The target is a Rieske domain-containing protein from Alcanivorax.

Target sequence: MFHRLVRTMDLYDGLRMPVRVGRDELLLIHEDGQTWLVQRRCPHADFPLDRCTVSGSQLRCPGHGMEFSLRTGQCLTASYRLEQYRIDYDGPWLGVEA

Starting antibody Fv, with VH and VL each numbered sequentially: VH: EVQLVQSGAEVKKPGSSVKVSCKASGGTFSVYEDSWVRQAPGQGLEWMGAIIPVADFINYAQKFQGRVTITADESTSTAYMELSSLRSEDTAVYYCARMNFRLYAFDYWGQGTLVTVSS VL: NFMLTQPHSVSESPGKTVTISCTRSSGSIDGGYVQWYQQRPGSAPTTVIYENNKRPSGVPDRFSGSIDSSSNSASLTISGLKTEDEADYYCQSEDYSSDDKIFGGGTKLTVL

Folding the sequences together gives this model.
């Protein structure tokens, strides 16, 4: 089932919006013309990523400063992995198949 | 420029419920968070909870869990806060406040709604 | 939830500088962004600082914000005080353990 998140026209650089898909809390990120959907909480200590910084396709958690590649999900300094979710489109809507 | 206009003042008896509305006008944001913040007479600001209408994502302050219900109607750009089992200490001005996800601050505040709970 | 502690009141003369502190009781002040709100009597609050030190459009640059990890606190500094700055000021941050937004107790600024 396609879960609508936002319209594509509503995306803007700096967007960090928590969303719920089923029981999962996810974070919709838009930066530098790119959009990602990731787990909302840092896999290190469950700190919310709502205020994360994103630069160069890397995400920095505001809690303990863990950094993750948004390209691969891998933590740059440890074995943690940030779960990423596939984004799909239906007309003007950006969403996710659940 | 977005304006938030709240419903009018209410006088309630203990044990009843109140539902305050907050209607946005003057701009279009489909991606925003509406919070409810109250202020008892002579006291400070107290956050009650928030909703992100497009995501149907709702978060309640721990203190109000079980007594507060926050809803929104995207088609009318209106948010609602209902507080049940009212007590005299719930007498306060209730504000709605809107954040978009660029600033992560409350950009816009409603004018406030005085709710008086008296026996 | 942590608490944010502010002085109850501060006062200073027009043209001078005042600093209002906001001390976090547990966890690091660095663990979240700090906002500052101004509230004049009978009015709704307005934002004067967001994300620790940024000003919304229309807020004069004599308003500035900072954080200090060593004292676990945030500060709002207002230079060139004007009588129109007389108001209540609130700091606010987020407690990520509860997802609550936390306000400080507020500071009454008097410009004498």
């Amino acid at each position: 089932m396609f879960h609508r998140l936002v319209r594509t026209m509503d995306l803007y650089d700096g967007l960090r919006m928590p969303v719920r898909v089923g029981r999962d809390e996810l974070l919709l990120i838009h930066e530098d013309g790119q959009t990602w959907l990731v787990q909302r909480r840092c896999p290190h200590a469950d700190f919310p990523l709502d205020r994360c910084t994103v630069s160069g396709s890397q995400l920095r958690c505001p809690g303990h400063g863990m950094e993750f590649s948004l390209r691969t999900g891998q933590c740059l300094t440890a074995s943690y992995r940030l779960e990423q979710y596939r984004i799909d489109y239906d007309g003007p809507w950006l969403g996710v198949e659940a | 420029e977005v304006q938030l206009v709240q419903s009018g003042a209410e006088v309630k008896k203990p044990g009843s419920s109140v539902k305050v509305s907050c209607k946005a006008s003057g701009g279009t944001f489909s991606v925003y968070e509406d919070s409810w913040v109250r202020q008892a007479p002579g006291q400070g600001l107290e956050w009650m909870g928030a909703i992100i209408p497009v995501a149907d994502f709702i978060n309640y302050a721990q203190k109000f869990q079980g007594r507060v219900t926050i809803t929104a109607d995207e088609s009318t750009s209106t948010a609602y806060m209902e507080l049940s089992s009212l007590r005299s200490e719930d007498t306060a001005v209730y504000y709605c406040a809107r954040m978009n996800f660029r600033l992560y601050a409350f950009d816009y505040w409603g004018q406030g709604t005085l709710v008086t709970v008296s026996s | 939830n942590f608490m944010l502690t502010q002085p109850h009141s501060v006062s200073e003369s027009p043209g001078k500088t005042v600093t209002i502190s906001c001390t976090r009781s547990s966890g690091s002040i660095d663990g979240g962004y700090v906002q500052w709100y101004q509230q004049r009597p009978g009015s709704a609050p307005t934002t004067v600082i967001y994300e620790n030190n940024k000003r919304p459009s229309g807020v004069p640059d004599r308003f500035s914000g900072s954080i200090d990890s060593s004292s676990n606190s945030a500060s709002l500094t207002i230079s060139g005080l004007k009588t129109e700055d007389e108001a209540d000021y609130y700091c606010q941050s987020e407690d990520y353990s509860s997802d609550d937004k936390i306000f400080g107790g507020g500071t009454k600024l008097t410009v004498l």

All structures and effects on binding described here were computed, not measured.

## Design 1

The first swap was VH Ala55 to Val, in CDR-H2, where the alanine rested against target Val19. Predicted affinity decreased, and the starting design remained the incumbent, the best so far. The variant could not be placed reliably on the target, so crowding by the larger side chain is only a possible explanation.

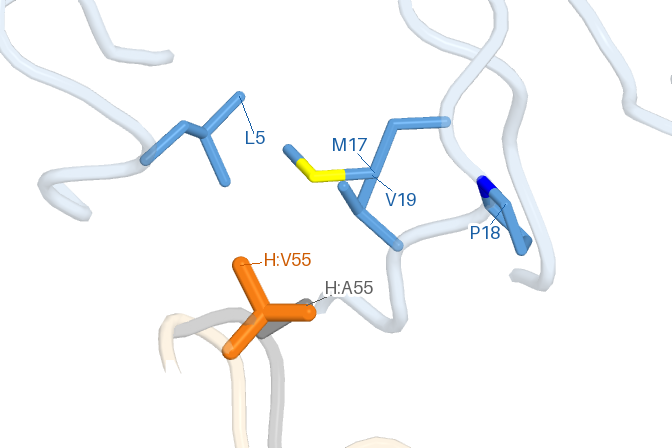
VH Ala55 to Val near target Pro18 and Val19, with the old side chain gray, the new one orange and target residues blue. Dashes in these pictures mark polar contacts in a single prediction; some don't hold up in repeat predictions, and the text doesn't count them.

## Design 2

VH Phe57 to Tyr was combined with VL Tyr33 to Gln, Glu94 to Tyr and Tyr96 to Met. VH Phe57 had covered target Pro18, Val19, Arg20 and Glu25. VL Tyr33 had touched target Arg51, VL Glu94 had formed a salt bridge with it, and VL Tyr96 had met target Phe47 and Pro48.

The result was a large predicted loss. No dependable binding geometry emerged, and with so many contacts altered, no single swap could be blamed.

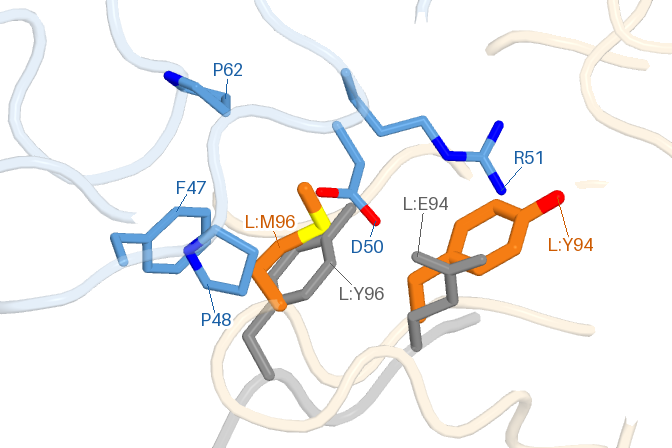
VL Tyr96 to Met and Glu94 to Tyr, overlaid on the incumbent's pose near target Phe47, Pro48 and Arg51.

## Design 3

VH Val54 to Met came with VH Tyr104 to Asp. The valine had touched target Met17, while the tyrosine lay against target Arg16 and Arg51 and hydrogen-bonded to the backbone of Arg16 and Asp50. The pair was predicted to be severely damaging. The new arrangement was uncertain, but aspartate may be too short to replace the ring, even with arginines nearby.

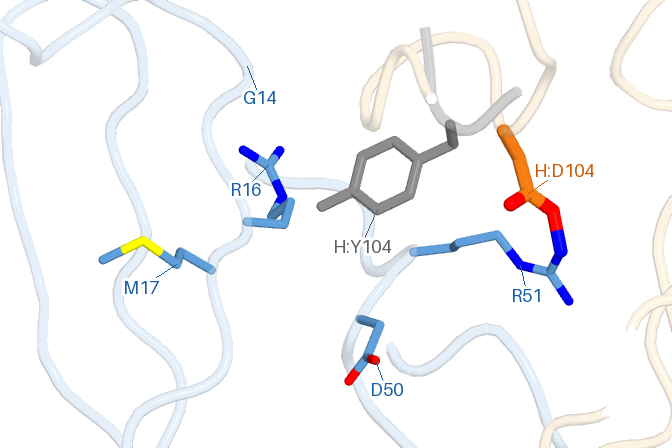
VH Tyr104 to Asp beside target Arg16, Asp50 and Arg51.

## Design 4

This design carried VH Ala55 to Thr and Phe57 to Leu, plus VL Asp30 to Gly and Gly31 to Asp. The VH residues had sat on the target strand around Val19. VL Asp30 had no lasting contact, and VL Gly31 only grazed target Phe47.

The set was predicted to be tolerated, with little change, and the incumbent stayed. VH Thr55 brushed target Met17 and Val19, VH Leu57 met target Pro18 and Arg20, and VL Asp31 leaned on target Phe47. Small gains and losses may have cancelled.

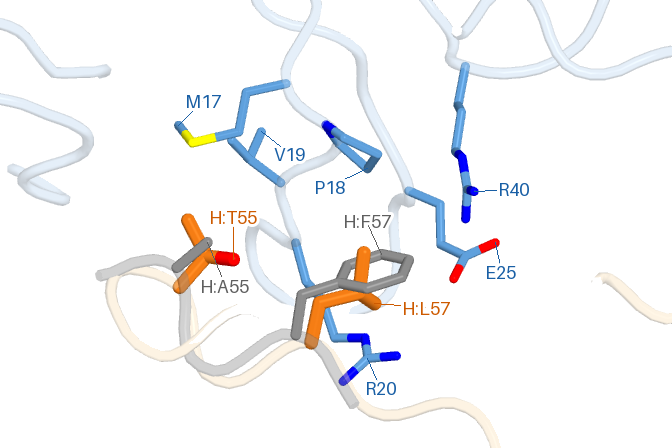
VH Phe57 to Leu and Ala55 to Thr along target Met17 through Arg20.

## Design 5

VH Ala55 to Trp and Phe57 to Tyr enlarged two side chains that had touched target Val19. The design was predicted to bind much worse. It had no well-defined placement, though too much bulk against the target strand is a plausible cause.

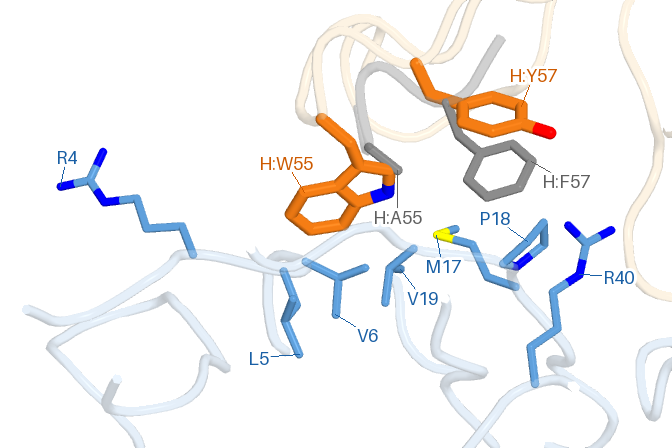
VH Ala55 to Trp and Phe57 to Tyr near target Met17, Pro18 and Val19.

## Design 6

VH Arg102 to Gln and VL Tyr33 to Arg replaced residues that had rested on target Tyr12 and Arg51, respectively. A predicted loss followed, with no trustworthy model of the new contacts. A positive charge beside target Arg51 could be repelled, but that swap was not tested alone.

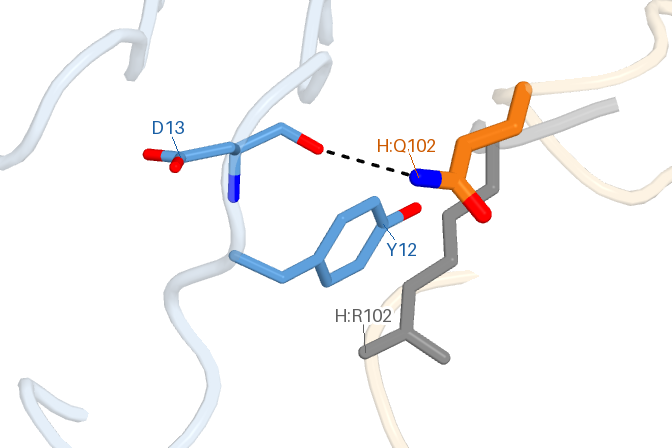
VH Arg102 to Gln beside target Tyr12 and Asp13.

## Design 7

VH Ala55 to Ser was a lone swap at the contact with target Val19. It was predicted to be advantageous, and this design became the incumbent. Serine kept that contact and added a hydrogen bond to the backbone of target Pro18. Its hydroxyl probably helped by reaching an exposed backbone group while adding little bulk.

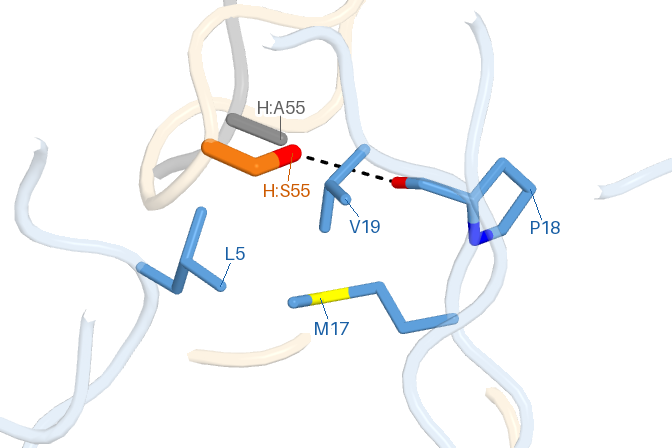
VH Ala55 to Ser next to target Pro18 and Val19.

## Design 8

VH Phe29 to Ser was paired with VH Phe57 to Leu. The former phenylalanine, in CDR-H1, had made no persistent contact, and the latter had covered target Pro18 through Arg20 and Glu25. Predicted affinity increased greatly, and both swaps were carried forward.

VH Leu57 kept the same partners, and VH Ser29 only skimmed target Asp10. The neighbouring VH Ser30, however, now hydrogen-bonded to target Asp10 and the Arg7 backbone and lay against target Trp93. VH Ser55 bonded to the target backbone at Arg20 instead of Pro18. Removing the rings may have let the loops settle more closely, though neither swap can take sole credit.

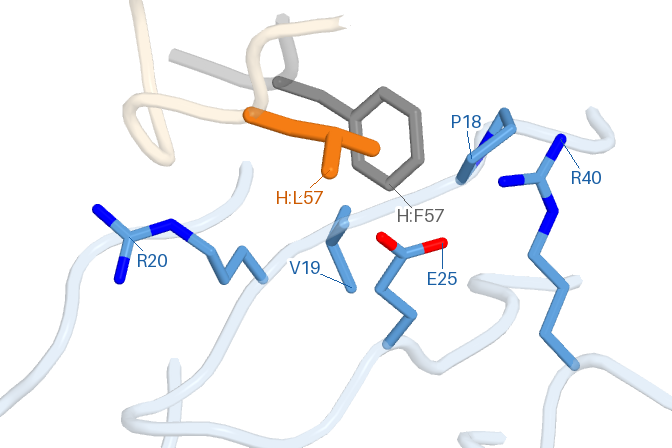
VH Phe57 to Leu among target Pro18, Val19, Arg20 and Glu25.

## Design 9

VH Ser55 to Asn lengthened a residue that had touched target Val19 and Arg20 and bonded to the Arg20 backbone. Predicted affinity decreased sharply. Asparagine retained only the Val19 contact, and VH Ser30 lost its hold on target Arg7 and Trp93. Polarity alone seemed insufficient, perhaps because the longer amide could not match serine's geometry.

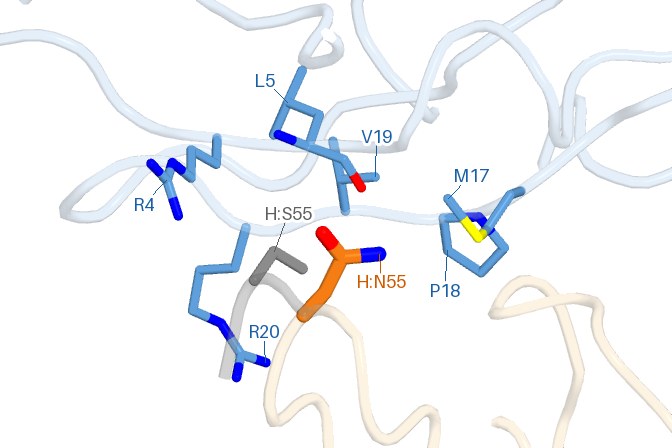
VH Ser55 to Asn near target Val19 and Arg20.

## Design 10

Next came VH Ser30 to Arg with VH Tyr104 to Ala. The serine had bonded to target Arg7 and Asp10, and the tyrosine had bonded to the target Arg16 backbone and touched Arg51. Together they were predicted to be highly damaging. VH Arg30 kept only a contact with target Trp93, and VH Ala104 hardly reached target Arg51. Either loss could have contributed.

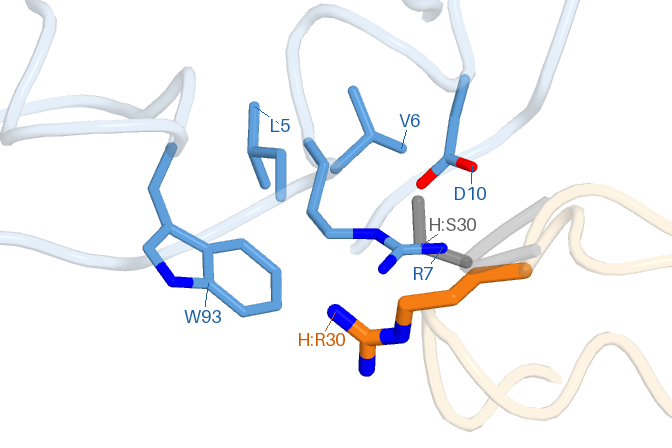
VH Ser30 to Arg near target Arg7, Asp10 and Trp93.

## Design 11

VH Thr28 to Tyr and Phe106 to Leu were joined by VL Tyr33 to Asp and Glu94 to Trp. VH Thr28 had grazed target Asp10, and VH Phe106 had no stable contact. VL Tyr33 had leaned on target Arg51, the salt-bridge partner of VL Glu94.

The combination gave a predicted gain and became the incumbent. VH Tyr28 lay against target Arg7, VL Asp33 took over the salt bridge to target Arg51, and VL Trp94 rested on target Asp50. VH Ser30 and Val31 also gained contacts, although VL Tyr96 lost a hydrogen bond to target Arg51 and VL Asp99 a salt bridge to target Arg41. Aromatic rings and carboxylates both suit arginine, which may explain the net benefit, but the swaps were not separated.

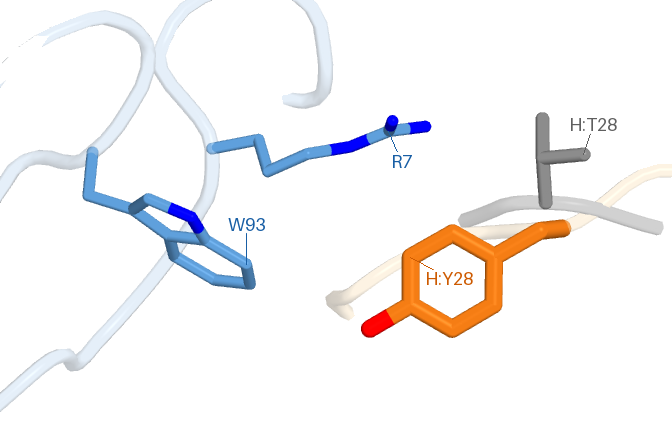
VH Thr28 to Tyr beside target Arg7 and Trp93.

## Design 12

VH Ser55 to Ala restored the starting residue, removing the hydroxyl bonded to the target Arg20 backbone. The predicted loss was large. Alanine still touched target Val19 and made a backbone-to-backbone bond with Arg20, but VH Tyr28 and Ser30 lost contacts with target Arg7. This suggests that the hydroxyl also helped position the neighbouring loop.

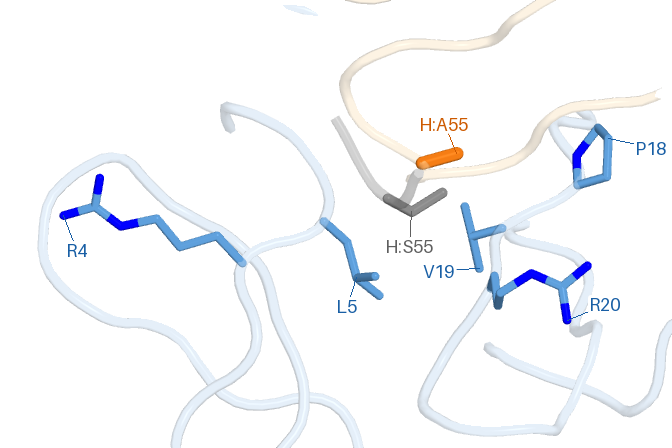
VH Ser55 to Ala by target Pro18, Val19 and Arg20.

## Design 13

VH Tyr28 to Asp exchanged the ring lying on target Arg7 for a negative charge. This design was predicted to bind far worse. The aspartate made a hydrogen bond to Arg7 through its backbone but no salt bridge, and VH Ser30 lost contact with target Val6 and Arg7. The ring's broad surface apparently mattered more than an opposite charge.

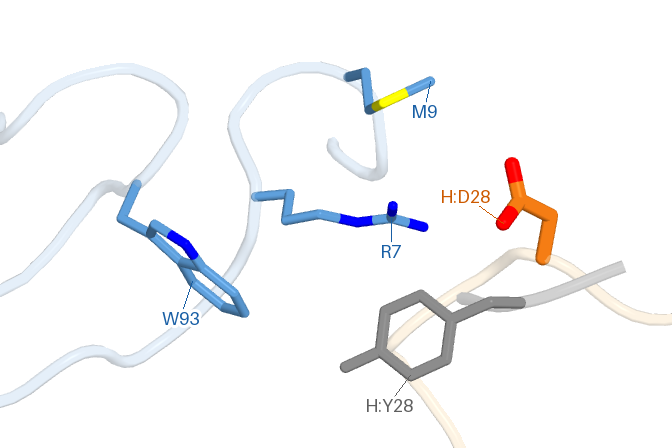
VH Tyr28 to Asp near target Arg7, Met9 and Trp93.

## Design 14

VH Val54 to Asp altered a residue that by now nestled against target Arg4, Leu5 and Trp93. Predicted affinity decreased steeply. Of these partners only Trp93 remained, and VH Ser55 lost its bond to target Arg20. A carboxylate is costly to remove from water, and probably suited this partly hydrophobic patch poorly.

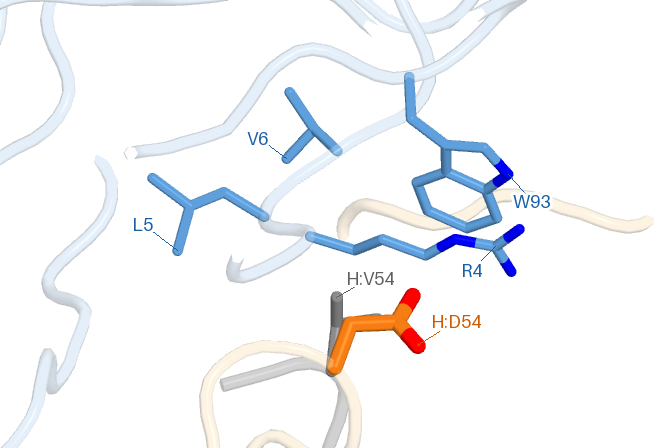
VH Val54 to Asp among target Arg4, Leu5 and Trp93.

## Design 15

VH Val31 to Phe accompanied VH Tyr104 to Asp. The valine had touched target Asp10, Leu15 and Met17, and the tyrosine target Arg51. The swaps were predicted to be strongly damaging. VH Phe31 additionally reached target Val6 and Tyr12, but VH Asp104 had no lasting partner, and VH Tyr28 and Ser30 lost contacts. The larger ring may have displaced CDR-H1, or the missing tyrosine may have dominated.

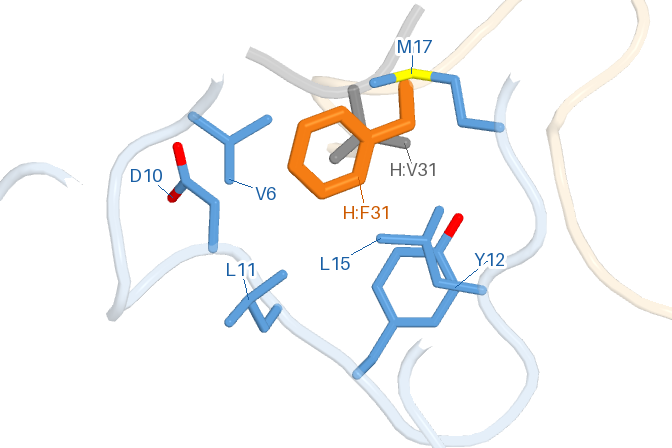
VH Val31 to Phe near target Val6, Asp10, Tyr12, Leu15 and Met17.

## Design 16

VH Ser30 to Gly removed a side chain that had bonded to target Asp10 and the Arg7 backbone and touched Val6 and Trp93. A large predicted loss resulted. Glycine made only glancing contact with target Asp10, and VH Val31 and Ile52 lost contacts too. Missing hydrogen bonds and a more flexible loop are both likely causes.

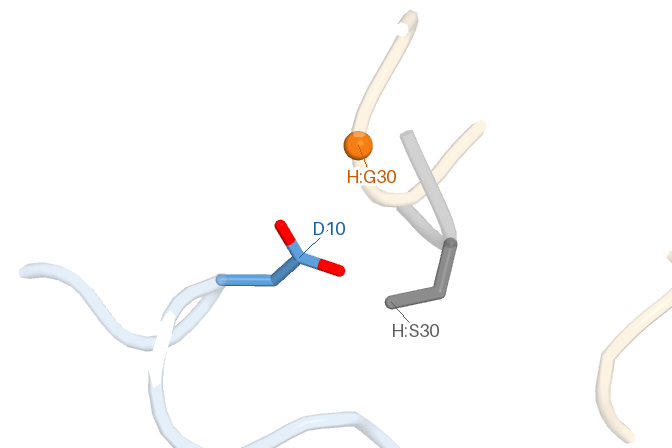
VH Ser30 to Gly near target Asp10, with the old binder overlaid on the new pose.

## Design 17

VH Tyr28 to Asp was combined with VH Val31 to Ile. The tyrosine had rested on target Arg7, and the valine on target Asp10, Leu15 and Met17. Binding was predicted to be much worse. VH Asp28 did form a salt bridge with target Arg7, and VH Ile31 spread to target Val6 and Tyr12, but VH Ser30 and Val54 lost some packing. The added contacts apparently could not make up for the missing ring and altered fit.

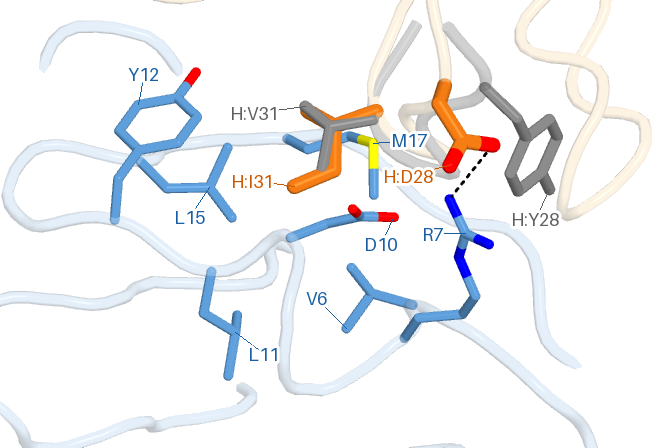
VH Val31 to Ile and Tyr28 to Asp near target Val6, Arg7, Asp10 and Tyr12.

## The resulting antibody

Design 11 was the best overall, with a confidently modelled interface and much better predicted binding than the start. It carried VH Thr28 to Tyr, Phe29 to Ser, Ala55 to Ser, Phe57 to Leu and Phe106 to Leu, with VL Tyr33 to Asp and Glu94 to Trp.

Final sequence: VH: EVQLVQSGAEVKKPGSSVKVSCKASGGYSSVYEDSWVRQAPGQGLEWMGAIIPVSDLINYAQKFQGRVTITADESTSTAYMELSSLRSEDTAVYYCARMNFRLYALDYWGQGTLVTVSS VL: NFMLTQPHSVSESPGKTVTISCTRSSGSIDGGDVQWYQQRPGSAPTTVIYENNKRPSGVPDRFSGSIDSSSNSASLTISGLKTEDEADYYCQSWDYSSDDKIFGGGTKLTVL

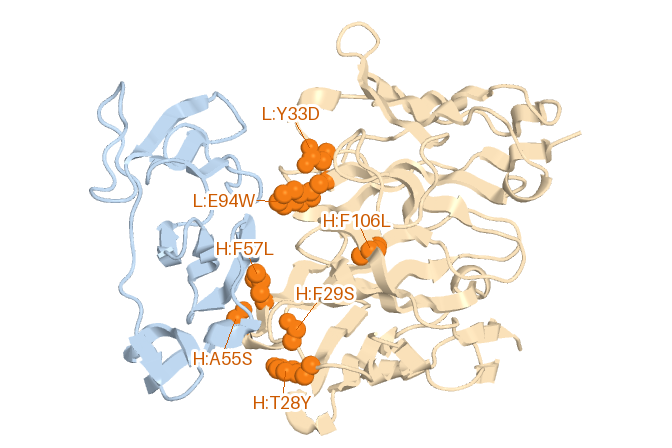
The final complex, with the target pale blue, the binder pale orange and side chains that differ from the start as orange spheres.

## What this target wants

The predictions favor small hydroxyl side chains where VH meets the target's backbone: VH Ser30 at target Arg7 and Asp10, and VH Ser55 at target Arg20. Around them, they favor an aromatic ring at VH position 28 against target Arg7 and a compact hydrophobic residue at VH position 54 against target Leu5 and Trp93. Single swaps support each of these choices.

The rest is inferred from combined swaps and modelled contacts. VH Val31, Ile52, Leu57 and Phe101 supply nonpolar cover for the target strand from Leu15 to Arg20. Target Arg51 appears to prefer the ring of VH Tyr104 together with acidic partners, VL Asp33 and Glu51, while aromatic VL Trp94 and Tyr96 cover the target loop from Phe47 to Asp50.

The predictions argue against aspartate at VH positions 28 and 54, glycine at VH position 30, and dropping the hydroxyl or adding much bulk at VH position 55. Every design that shortened VH Tyr104 or enlarged VH Val31 also fared poorly, though always alongside another swap. An extra contact or salt bridge is worth having only if the neighbouring residues keep their fit.